The target is a response regulator transcription factor from the Terrabacteria group: MKLAAVVADLMMYSRIEAVASAAGAGLVRVDTPAELPPPGELDLVLIDWSARHPDWAKAIRGWLGSNTSARVIMFGQHTDLVAHREARAAGLGPMVARSKLISDLARLID

The starting binder is an antibody Fv: VH: EVQLVESGGGLVQPGKSLKLSCEASGFDFSNFQMHWVRQAPGRGLESVAYISARKGKAKYADAVKGRFTVSRDNAKNLLFLQMNILKSEDTAMYYCARAQGFTYYWGQGTMVTVSS VL: DIQMTQSPSSLPASLGDRVTINCQASQDISDLLNWYQQKPGKAPKLLIYYASELKDGVPSRFSGSGSGRDSSFTISSLESEDIGSYYCQQVFVRLTTFGPGTKLEIK

The predicted pose of the binder on its target:
């Protein structure tokens, strides 16, 4: 299992890293979707959607267009309905709350 | 065009073995997690096993652990299901499926009947 | 394992009826749930993903809603080609599981 995290917040990254390490999963951190490794090298990508820049939706969609099994999960604040609608309208993966991501991550990796 | 074609089904006696194949085309097979899903006649869908992309780490449903082995040949675009110690409850249509993110592409299925 | 239930198991309905099928998961699966239609002798056909997103080419009379543990699937006005079996599928964990199915029949 190989993961990437698009996350600048190092505390959030540290929580993700702890779960990934416990699961024996490889993990790389990048600051933006443009820096993601090729989709064929990854199984799961976690994206801090609360940190999104206007060009992220295009970059993520371009990355997904490689037609792989890789899953994309965005995370942010559960009350941010605008962020959720924007992710859906752009044809991206699901968006979940940060706390839910962390509590579920071991199962999402599995 | 993505295609998945299962083969190797048939009639087999309890306690015997059977190996199913799924031939994939129209996509980069090695980059995809692959699944086996079965459906007993008149019954619902049941996940059997999956194998991760690339080198292929496998997971199994409890009902088939220790009896079934999923494997892949990435050079030949083939997915396999080795079924040992077959039981009557293994009688089902067996589908090959390709995971695409959170959605799945399905083959047409191959029928396995386990009967004395 | 994540267990899925569906109700009703069998649903006789008339053309033009509004039809609703319910699905429950044994744990919170967020909106990571698909709905399928299956015709006899055919592979399942994906209709809805992310609990509510209609797959391209699927008629707008089909809809889905829900998150967490509870989801529903609705046909706003039943047509004859809608006869078949319907399944929900959790895709939260990679060893995915399905609801037991709902057989939709014309009265």
């Amino acid at each position: 299992m190989k993961l990437a995290a698009v996350v600048a917040d190092l505390m959030m990254y540290s929580r993700i890293e702890a779960v990934a390490s416990a699961a024996g999963a490889g993990l790389v951190r990048v600051d933006t979707p443009a820096e993601l490794p090729p989709p064929g090298e990854l199984d799961l990508v976690l994206i801090d959607w609360s940190a999104r820049h206007p060009d992220w939706a295009k970059a993520i969609r371009g990355w997904l267009g490689s037609n792989t099994s890789a899953r994309v999960i965005m995370f942010g604040q559960h009350t941010d309905l605008v962020a959720h609608r924007e992710a859906r309208a752009a044809g991206l993966g699901p968006m979940v709350a940060r706390s839910k991501l962390i509590s579920d991550l071991a199962r999402l990796i599995d | 065009e993505v295609q998945l074609v299962e083969s190797g089904g048939g009639l087999v006696q309890p306690g015997k073995s059977l190996k199913l194949s799924c031939e994939a085309s129209g996509f980069d097979f090695s980059n995809f997690q692959m699944h086996w899903v079965r459906q007993a006649p008149g019954r619902g869908l049941e996940s059997v096993a999956y194998i991760s992309a690339r080198k292929g780490k496998a997971k199994y449903a409890d009902a088939v652990k220790g009896r079934f082995t999923v494997s892949r040949d990435n050079a030949k675009n083939l997915l396999f299901l080795q079924m040992n110690i077959l039981k009557s409850e293994d009688t089902a249509m067996y589908y090959c499926a390709r995971a695409q993110g959170f959605t799945y592409y399905w083959g047409q299925g191959t029928m396995v009947t386990v009967s004395s | 394992d994540i267990q899925m239930t569906q109700s009703p198991s069998s649903l006789p309905a008339s053309l033009g009826d509004r039809v609703t099928i319910n699905c429950q998961a044994s744990q919170d699966i967020s909106d990571l749930l698909n709905w399928y239609q299956q015709k006899p002798g055919k592979a399942p056909k994906l209709l809805i993903y992310y609990a509510s997103e209609l797959k391209d080419g699927v008629p707008s009379r089909f809809s889905g809603s829900g998150s967490g543990r509870d989801s529903s699937f609705t046909i706003s006005s039943l047509e004859s080609e809608d006869i078949g079996s319907y399944y929900c599928q959790q895709v939260f964990v990679r060893l995915t599981t399905f609801g037991p199915g709902t057989k939709l029949e014309i009265k």

The site includes the target's G40 and D43, its N67–S69 loop, R71, the patch from R88 to P94, and the stretch from K100 to D110. Binder residues are always marked heavy or light, and unmarked residues are the target's. Numbering runs sequentially along each chain. All structures and binding outcomes are predictions, with no experiment behind them.

Problem: Heavy Y50 grazes D110, and heavy F102 rests against R71, I73 and P94. Which way does heavy Y50→I/heavy F102→I shift affinity?

Solution: Downward; predicted affinity drops sharply. Heavy I50 makes no steady contact, heavy I102 reaches only R71, and neighboring hydrogen bonds to R71 disappear. The phenylalanine ring may brace its loop, though either replacement could be responsible.

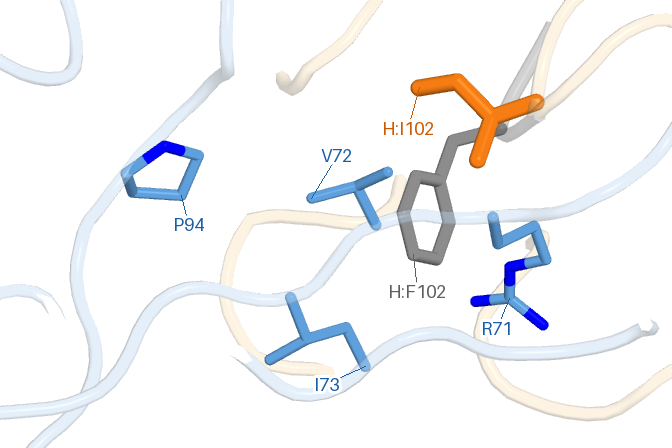
Heavy F102→I near R71, I73 and P94, with the old side chain gray, the new one orange and target residues blue. These views use one predicted model apiece and draw its polar contacts as dashes; the text follows the consensus of the predictions, so the two can differ.

Problem: Heavy Y50 skims D110, while light R94 contacts M1, R71 and D110 and hydrogen-bonds to the D43 backbone. Your call on heavy Y50→W/light R94→K: keep, cut or indifferent?

Solution: Cut; predicted binding worsens. Heavy W50 finds no stable partner, and light K94 only brushes M1 and D110. Lysine preserves the charge but probably cannot replace arginine's broad hydrogen-bonding tip.

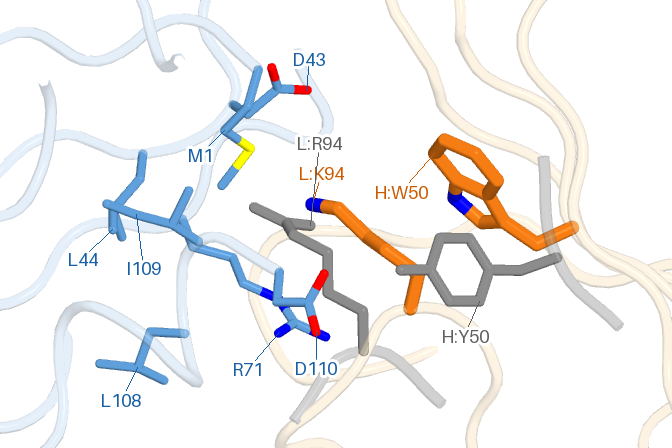
Light R94→K/heavy Y50→W with M1, D43, R71 and D110.

Problem: Heavy R54 bonds to the G40 backbone and pairs with D43; light F92 lies against D104 and L108. How does binding shift, if at all, with heavy R54→K/light F92→Y?

Solution: Predicted binding hardly shifts, so the starting design stays. Heavy K54 merely grazes G40, while light Y92 adds contact with K100 and a hydrogen bond to D104. Gains and losses may cancel.

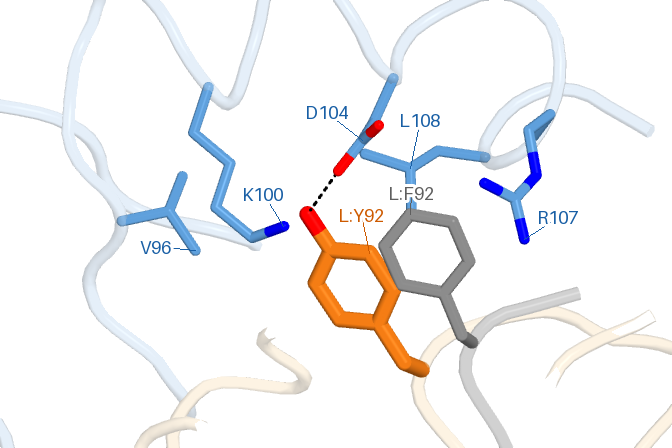
Light F92→Y beside K100, D104 and L108.

Problem: The heavy A99 backbone bonds to S69, light Y50 covers G93 and P94, light S52 bonds to R88, and light F92 meets D104 and L108. How does affinity change with heavy A99→L/light Y50→T/light S52→T/light F92→A?

Solution: Predicted affinity falls steeply, and the mutant cannot be placed reliably on the target. Removing two aromatic rings plausibly costs too much packing.

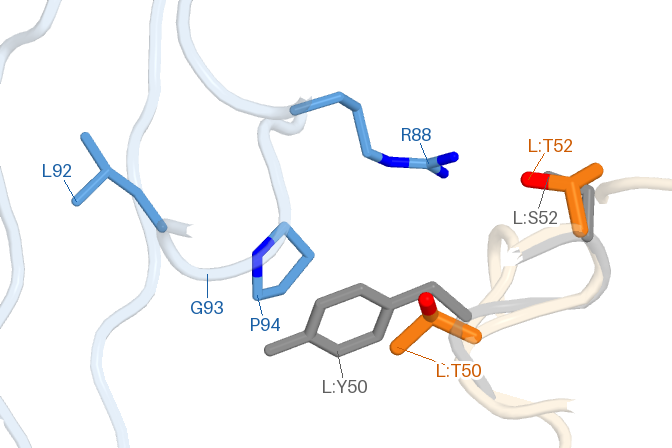
Light Y50→T/light S52→T overlaid on the earlier pose near R88, G93 and P94.

Problem: The heavy G101 backbone bonds to R71, light Q27 to R107 and light S52 to R88, while light F92 contacts D104 and L108. Does heavy G101→E/light Q27→R/light S52→G/light F92→M reduce the binder's hold?

Solution: Yes, the predicted hold is greatly reduced. No trustworthy bound structure emerges, so repulsion between light R27 and R107, or crowding by heavy E101, remains conjecture.

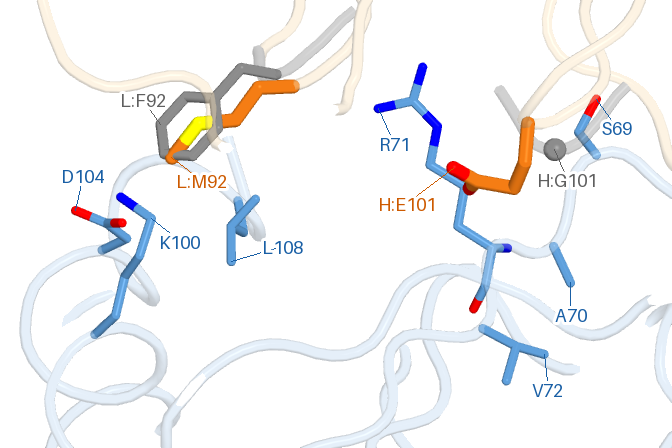
Heavy G101→E/light F92→M overlaid on the earlier pose near R71, D104 and L108.

Problem: Heavy F32 lines N67, T68 and S69, and the heavy G101 backbone bonds to R71. In which direction does heavy F32→Y/heavy G101→Y move affinity?

Solution: Downward; predicted affinity plunges, and the binding arrangement becomes uncertain. A bulky ring replacing glycine seems the likelier cause, although the added hydroxyl on heavy Y32 may also matter.

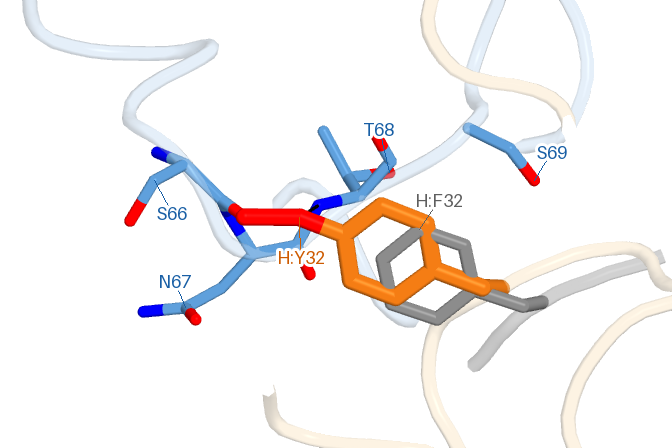
Heavy F32→Y beside N67, T68 and S69.

Problem: Heavy Y50 grazes D110, heavy F102 contacts R71, I73 and P94, light S30 skims V96 and K100, and light L32 meets P94. Is heavy Y50→P/heavy F102→L/light S30→D/light L32→M a keep, a cut or a tie?

Solution: Cut; modelled binding is far worse. Light D30 gains a salt bridge to K100 but sits near the like-charged D104. Heavy P50 and heavy L102 lack steady contacts, and light M32 only brushes R71 and P94. Losing the heavy F102 ring again accompanies lost hydrogen bonds to R71, suggesting that it supports them.

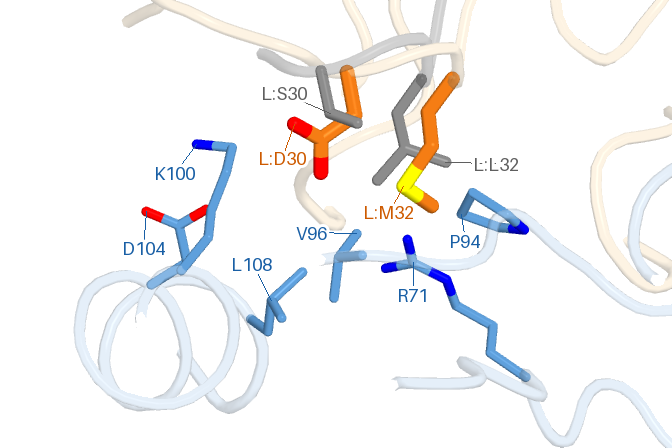
Light S30→D/light L32→M with R71, P94, K100 and D104.

Problem: Light L32 rests on P94, and light E53 forms a salt bridge with R88. Can you tell how binding shifts with light L32→Y/light E53→T?

Solution: Predicted binding shifts upward, making this mutant the best design so far. Light Y32 still covers P94, while light T53 scarcely reaches R88. Light D31 gains contact with P94 and light Y50 with L92, although heavy F102 leaves P94. Better packing around this patch may outweigh the lost salt bridge.

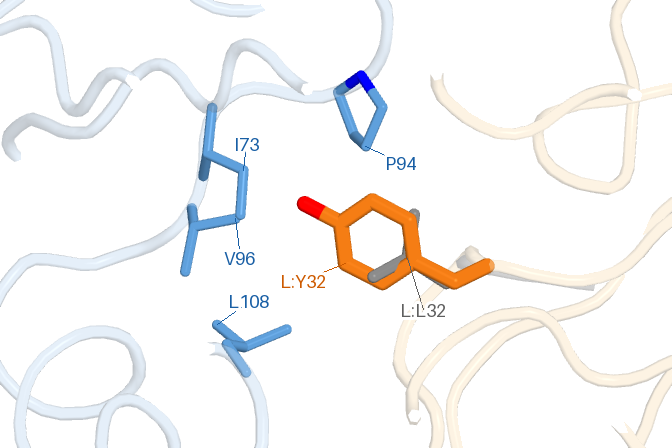
Light L32→Y near I73, P94 and V96.

Problem: Heavy Y50 brushes D110; light Y50 covers L92, G93 and P94, and its backbone bonds to R88. What happens to affinity with heavy Y50→R/light Y50→A?

Solution: Predicted affinity falls. Heavy R50 still brushes D110, but light A50 retains only the backbone bond. A methyl group is probably too small to cover this patch.

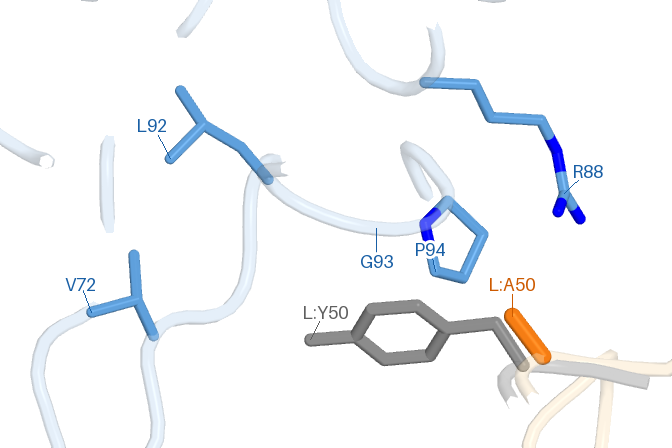
Light Y50→A beside R88, L92, G93 and P94.

Problem: Heavy R54 bonds to the G40 backbone, and light Y50 spans L92 to P94. Does heavy R54→H/light Y50→D loosen the hold?

Solution: Yes, the predicted hold weakens. Heavy H54 keeps the G40 bond, while light D50 retains R88 and P94 but loses L92 and G93. Placing a carboxylate against this largely nonpolar surface is probably costly.

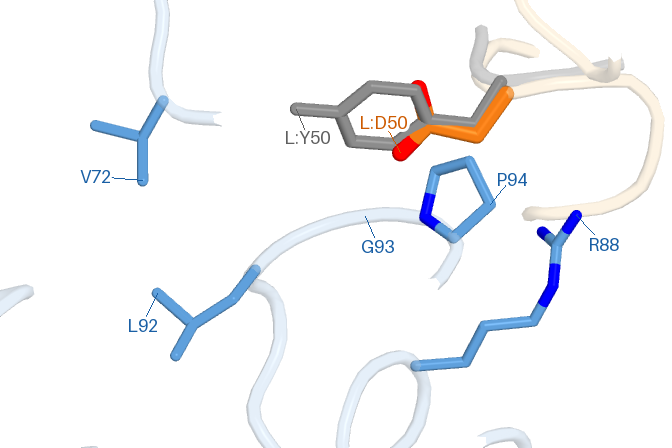
Light Y50→D beside R88, L92, G93 and P94.

Problem: Heavy F32 lines N67 to S69, heavy Q100 skims that loop, the heavy G101 backbone bonds to R71, and light S30 grazes K100. Which way does affinity go with heavy F32→G/heavy Q100→N/heavy G101→R/light S30→L?

Solution: Downward; predicted affinity drops greatly. Heavy N100 bonds to the S66 backbone, heavy R101 reaches L64, G91 and L92, and light L30 meets V96 and K100. However, heavy G32 nearly abandons the loop, and heavy F102 loses R71 and I73. The new contacts apparently cannot repay the lost aromatic packing.

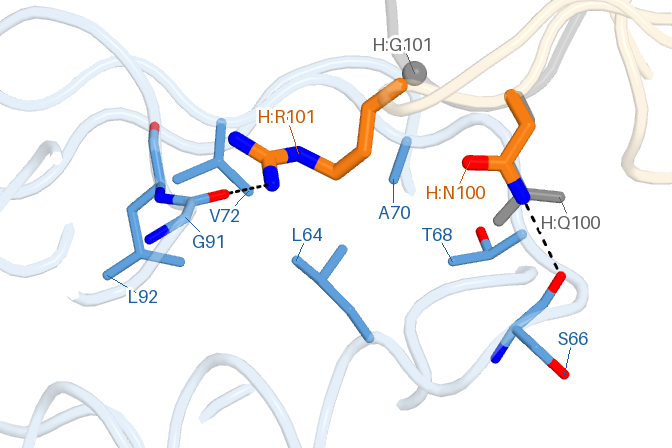
Heavy G101→R/heavy Q100→N with L64, S66, G91 and L92.

Problem: Heavy D28 grazes N67, and light Y50 covers L92 to P94. What is your call on heavy D28→S/light Y50→L: keep, cut or indifferent?

Solution: Indifferent; predicted binding is about flat, and neither replacement is carried forward. Heavy S28 still grazes N67. Light L50 keeps the same partners that aspartate does, R88 and P94, which suggests that nonpolar bulk matters here.

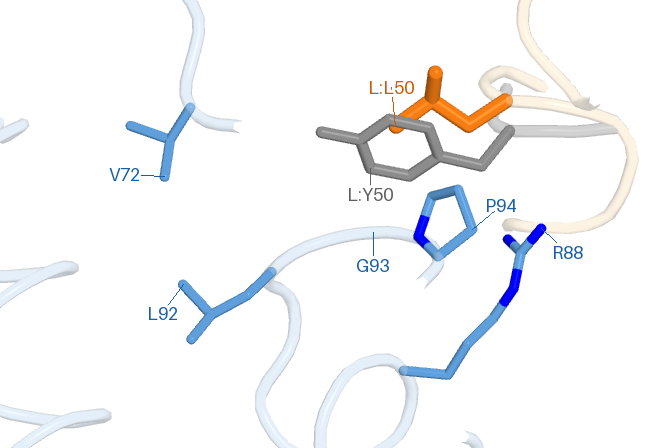
Light Y50→L beside R88, L92, G93 and P94.

Problem: The heavy Q33 backbone bonds to S69, and heavy Q100 lightly contacts G65, S66, T68 and S69. How, if at all, does heavy Q33→E/heavy Q100→K shift binding?

Solution: Predicted binding shifts upward, and this becomes the best design so far. Heavy E33 keeps the backbone bond, heavy K100 only skims the loop, and light F92 gains contact with the target's K100. These small changes do not clearly explain the gain.

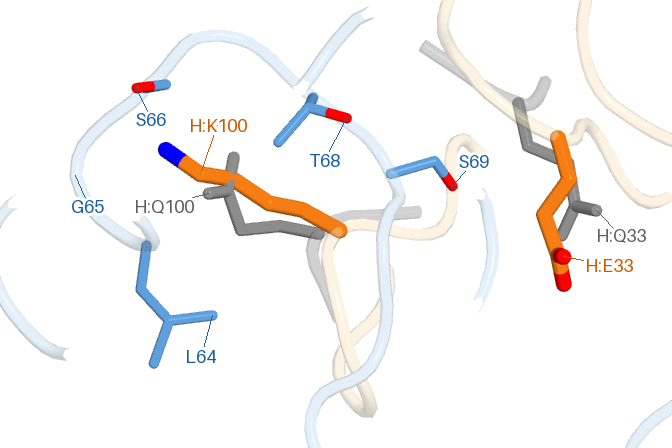
Heavy Q100→K/heavy Q33→E with the target's L64, S66, T68 and S69.

Problem: Heavy F32 lies along N67 to S69, while light Y32 rests on P94 and bonds to its backbone. How would you describe affinity after heavy F32→E/light Y32→K?

Solution: Predicted affinity falls sharply, with no dependable placement for the mutant. Flexible, charged side chains probably substitute poorly for rings lying against these loops.

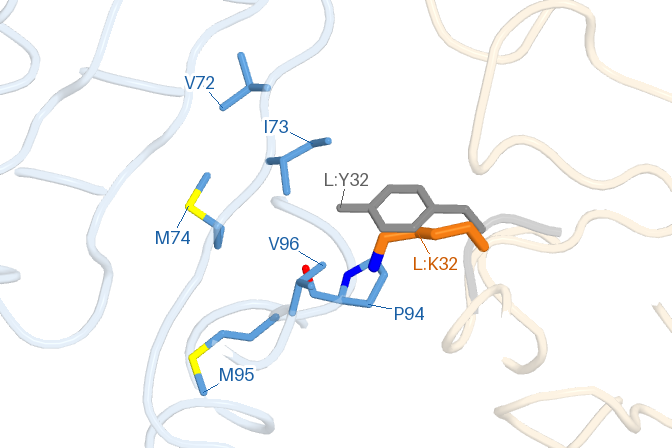
Light Y32→K overlaid on the earlier pose near I73, P94 and V96.

Problem: Heavy K57 pairs with D110, and heavy G101 now shares a backbone bond with S69. Light D31 pairs with R88 and touches P94, and light S52 bonds to R88. Does heavy K57→R/heavy G101→D/light D31→G/light S52→D reduce the hold?

Solution: No, the predicted hold becomes firmer, and all four replacements carry forward. Heavy R57, heavy D101 and light G31 merely brush M1, L64 and P94, respectively. Light D52 takes over the R88 salt bridge, while heavy N31 and heavy K100 gain hydrogen bonds to the target's G65–S69 loop. A better fit along that loop may explain the gain, though no single replacement can be credited.

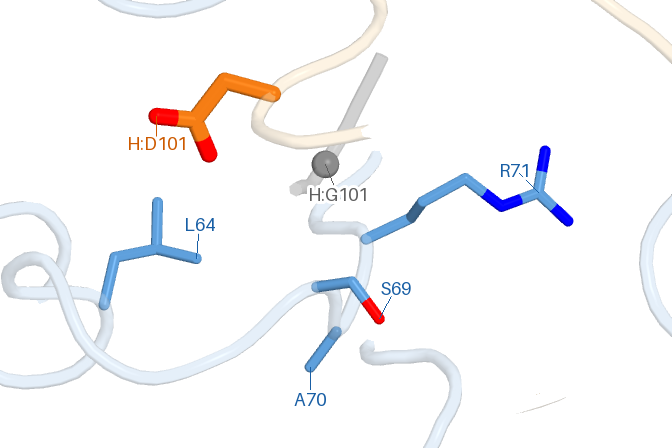
Heavy G101→D near L64, S69 and R71.

Problem: Light Y32 covers the target's P94 and bonds to its backbone; light R94 bonds to the D110 backbone and sits near the like-charged R71. In which direction does light Y32→L/light R94→P send affinity?

Solution: Downward; predicted affinity drops steeply. Light L32 still touches the target's P94, and the new proline rests against R71, but both hydrogen bonds vanish. Their loss, or proline's backbone constraint, may outweigh any relief of repulsion.

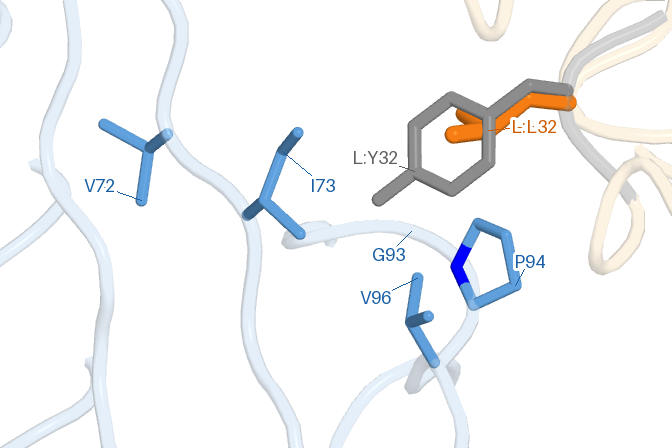
Light Y32→L near the target's I73, P94 and V96.

The best design overall carries heavy Q33→E/heavy K57→R/heavy Q100→K/heavy G101→D and light D31→G/light L32→Y/light S52→D/light E53→T. It is predicted to bind far better than the start, with a confidently modelled interface.

Its sequence is: VH: EVQLVESGGGLVQPGKSLKLSCEASGFDFSNFEMHWVRQAPGRGLESVAYISARKGRAKYADAVKGRFTVSRDNAKNLLFLQMNILKSEDTAMYYCARAKDFTYYWGQGTMVTVSS VL: DIQMTQSPSSLPASLGDRVTINCQASQDISGYLNWYQQKPGKAPKLLIYYADTLKDGVPSRFSGSGSGRDSSFTISSLESEDIGSYYCQQVFVRLTTFGPGTKLEIK

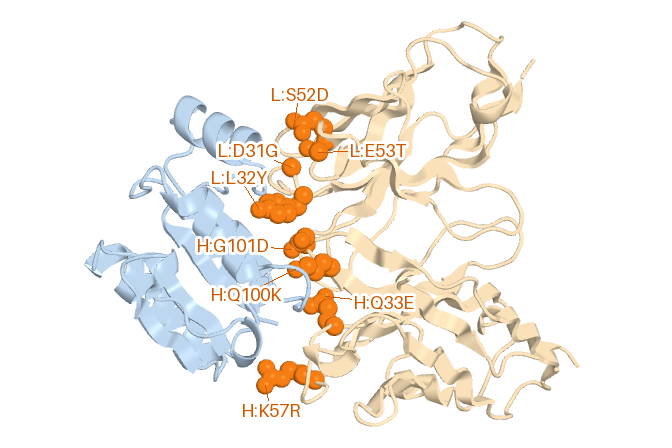
The final complex, with the target pale blue, the binder pale orange and side chains that differ from the start as orange spheres.

So what does this target want? The predictions favor aromatic packing: heavy F32 along N67 to S69, heavy F102 against R71 and I73, light F92 against V96 and the helix bearing L108, and light Y32 on P94, where it also bonds to the backbone. Light position 50 appears to need tyrosine or comparable nonpolar bulk.

Around these, they favor hydrogen bonds from heavy N31 and heavy K100 to the G65–S69 loop, an acidic partner for R88 such as light D52, and basic partners for D43 and D110 in heavy R54 and heavy K59, with arginine retained at light position 94.

They disfavor small or charged substitutes for the rings, and long or bulky side chains at heavy position 101, where glycine and aspartate are accommodated. Because every mutant combines replacements, each of these preferences remains an inference.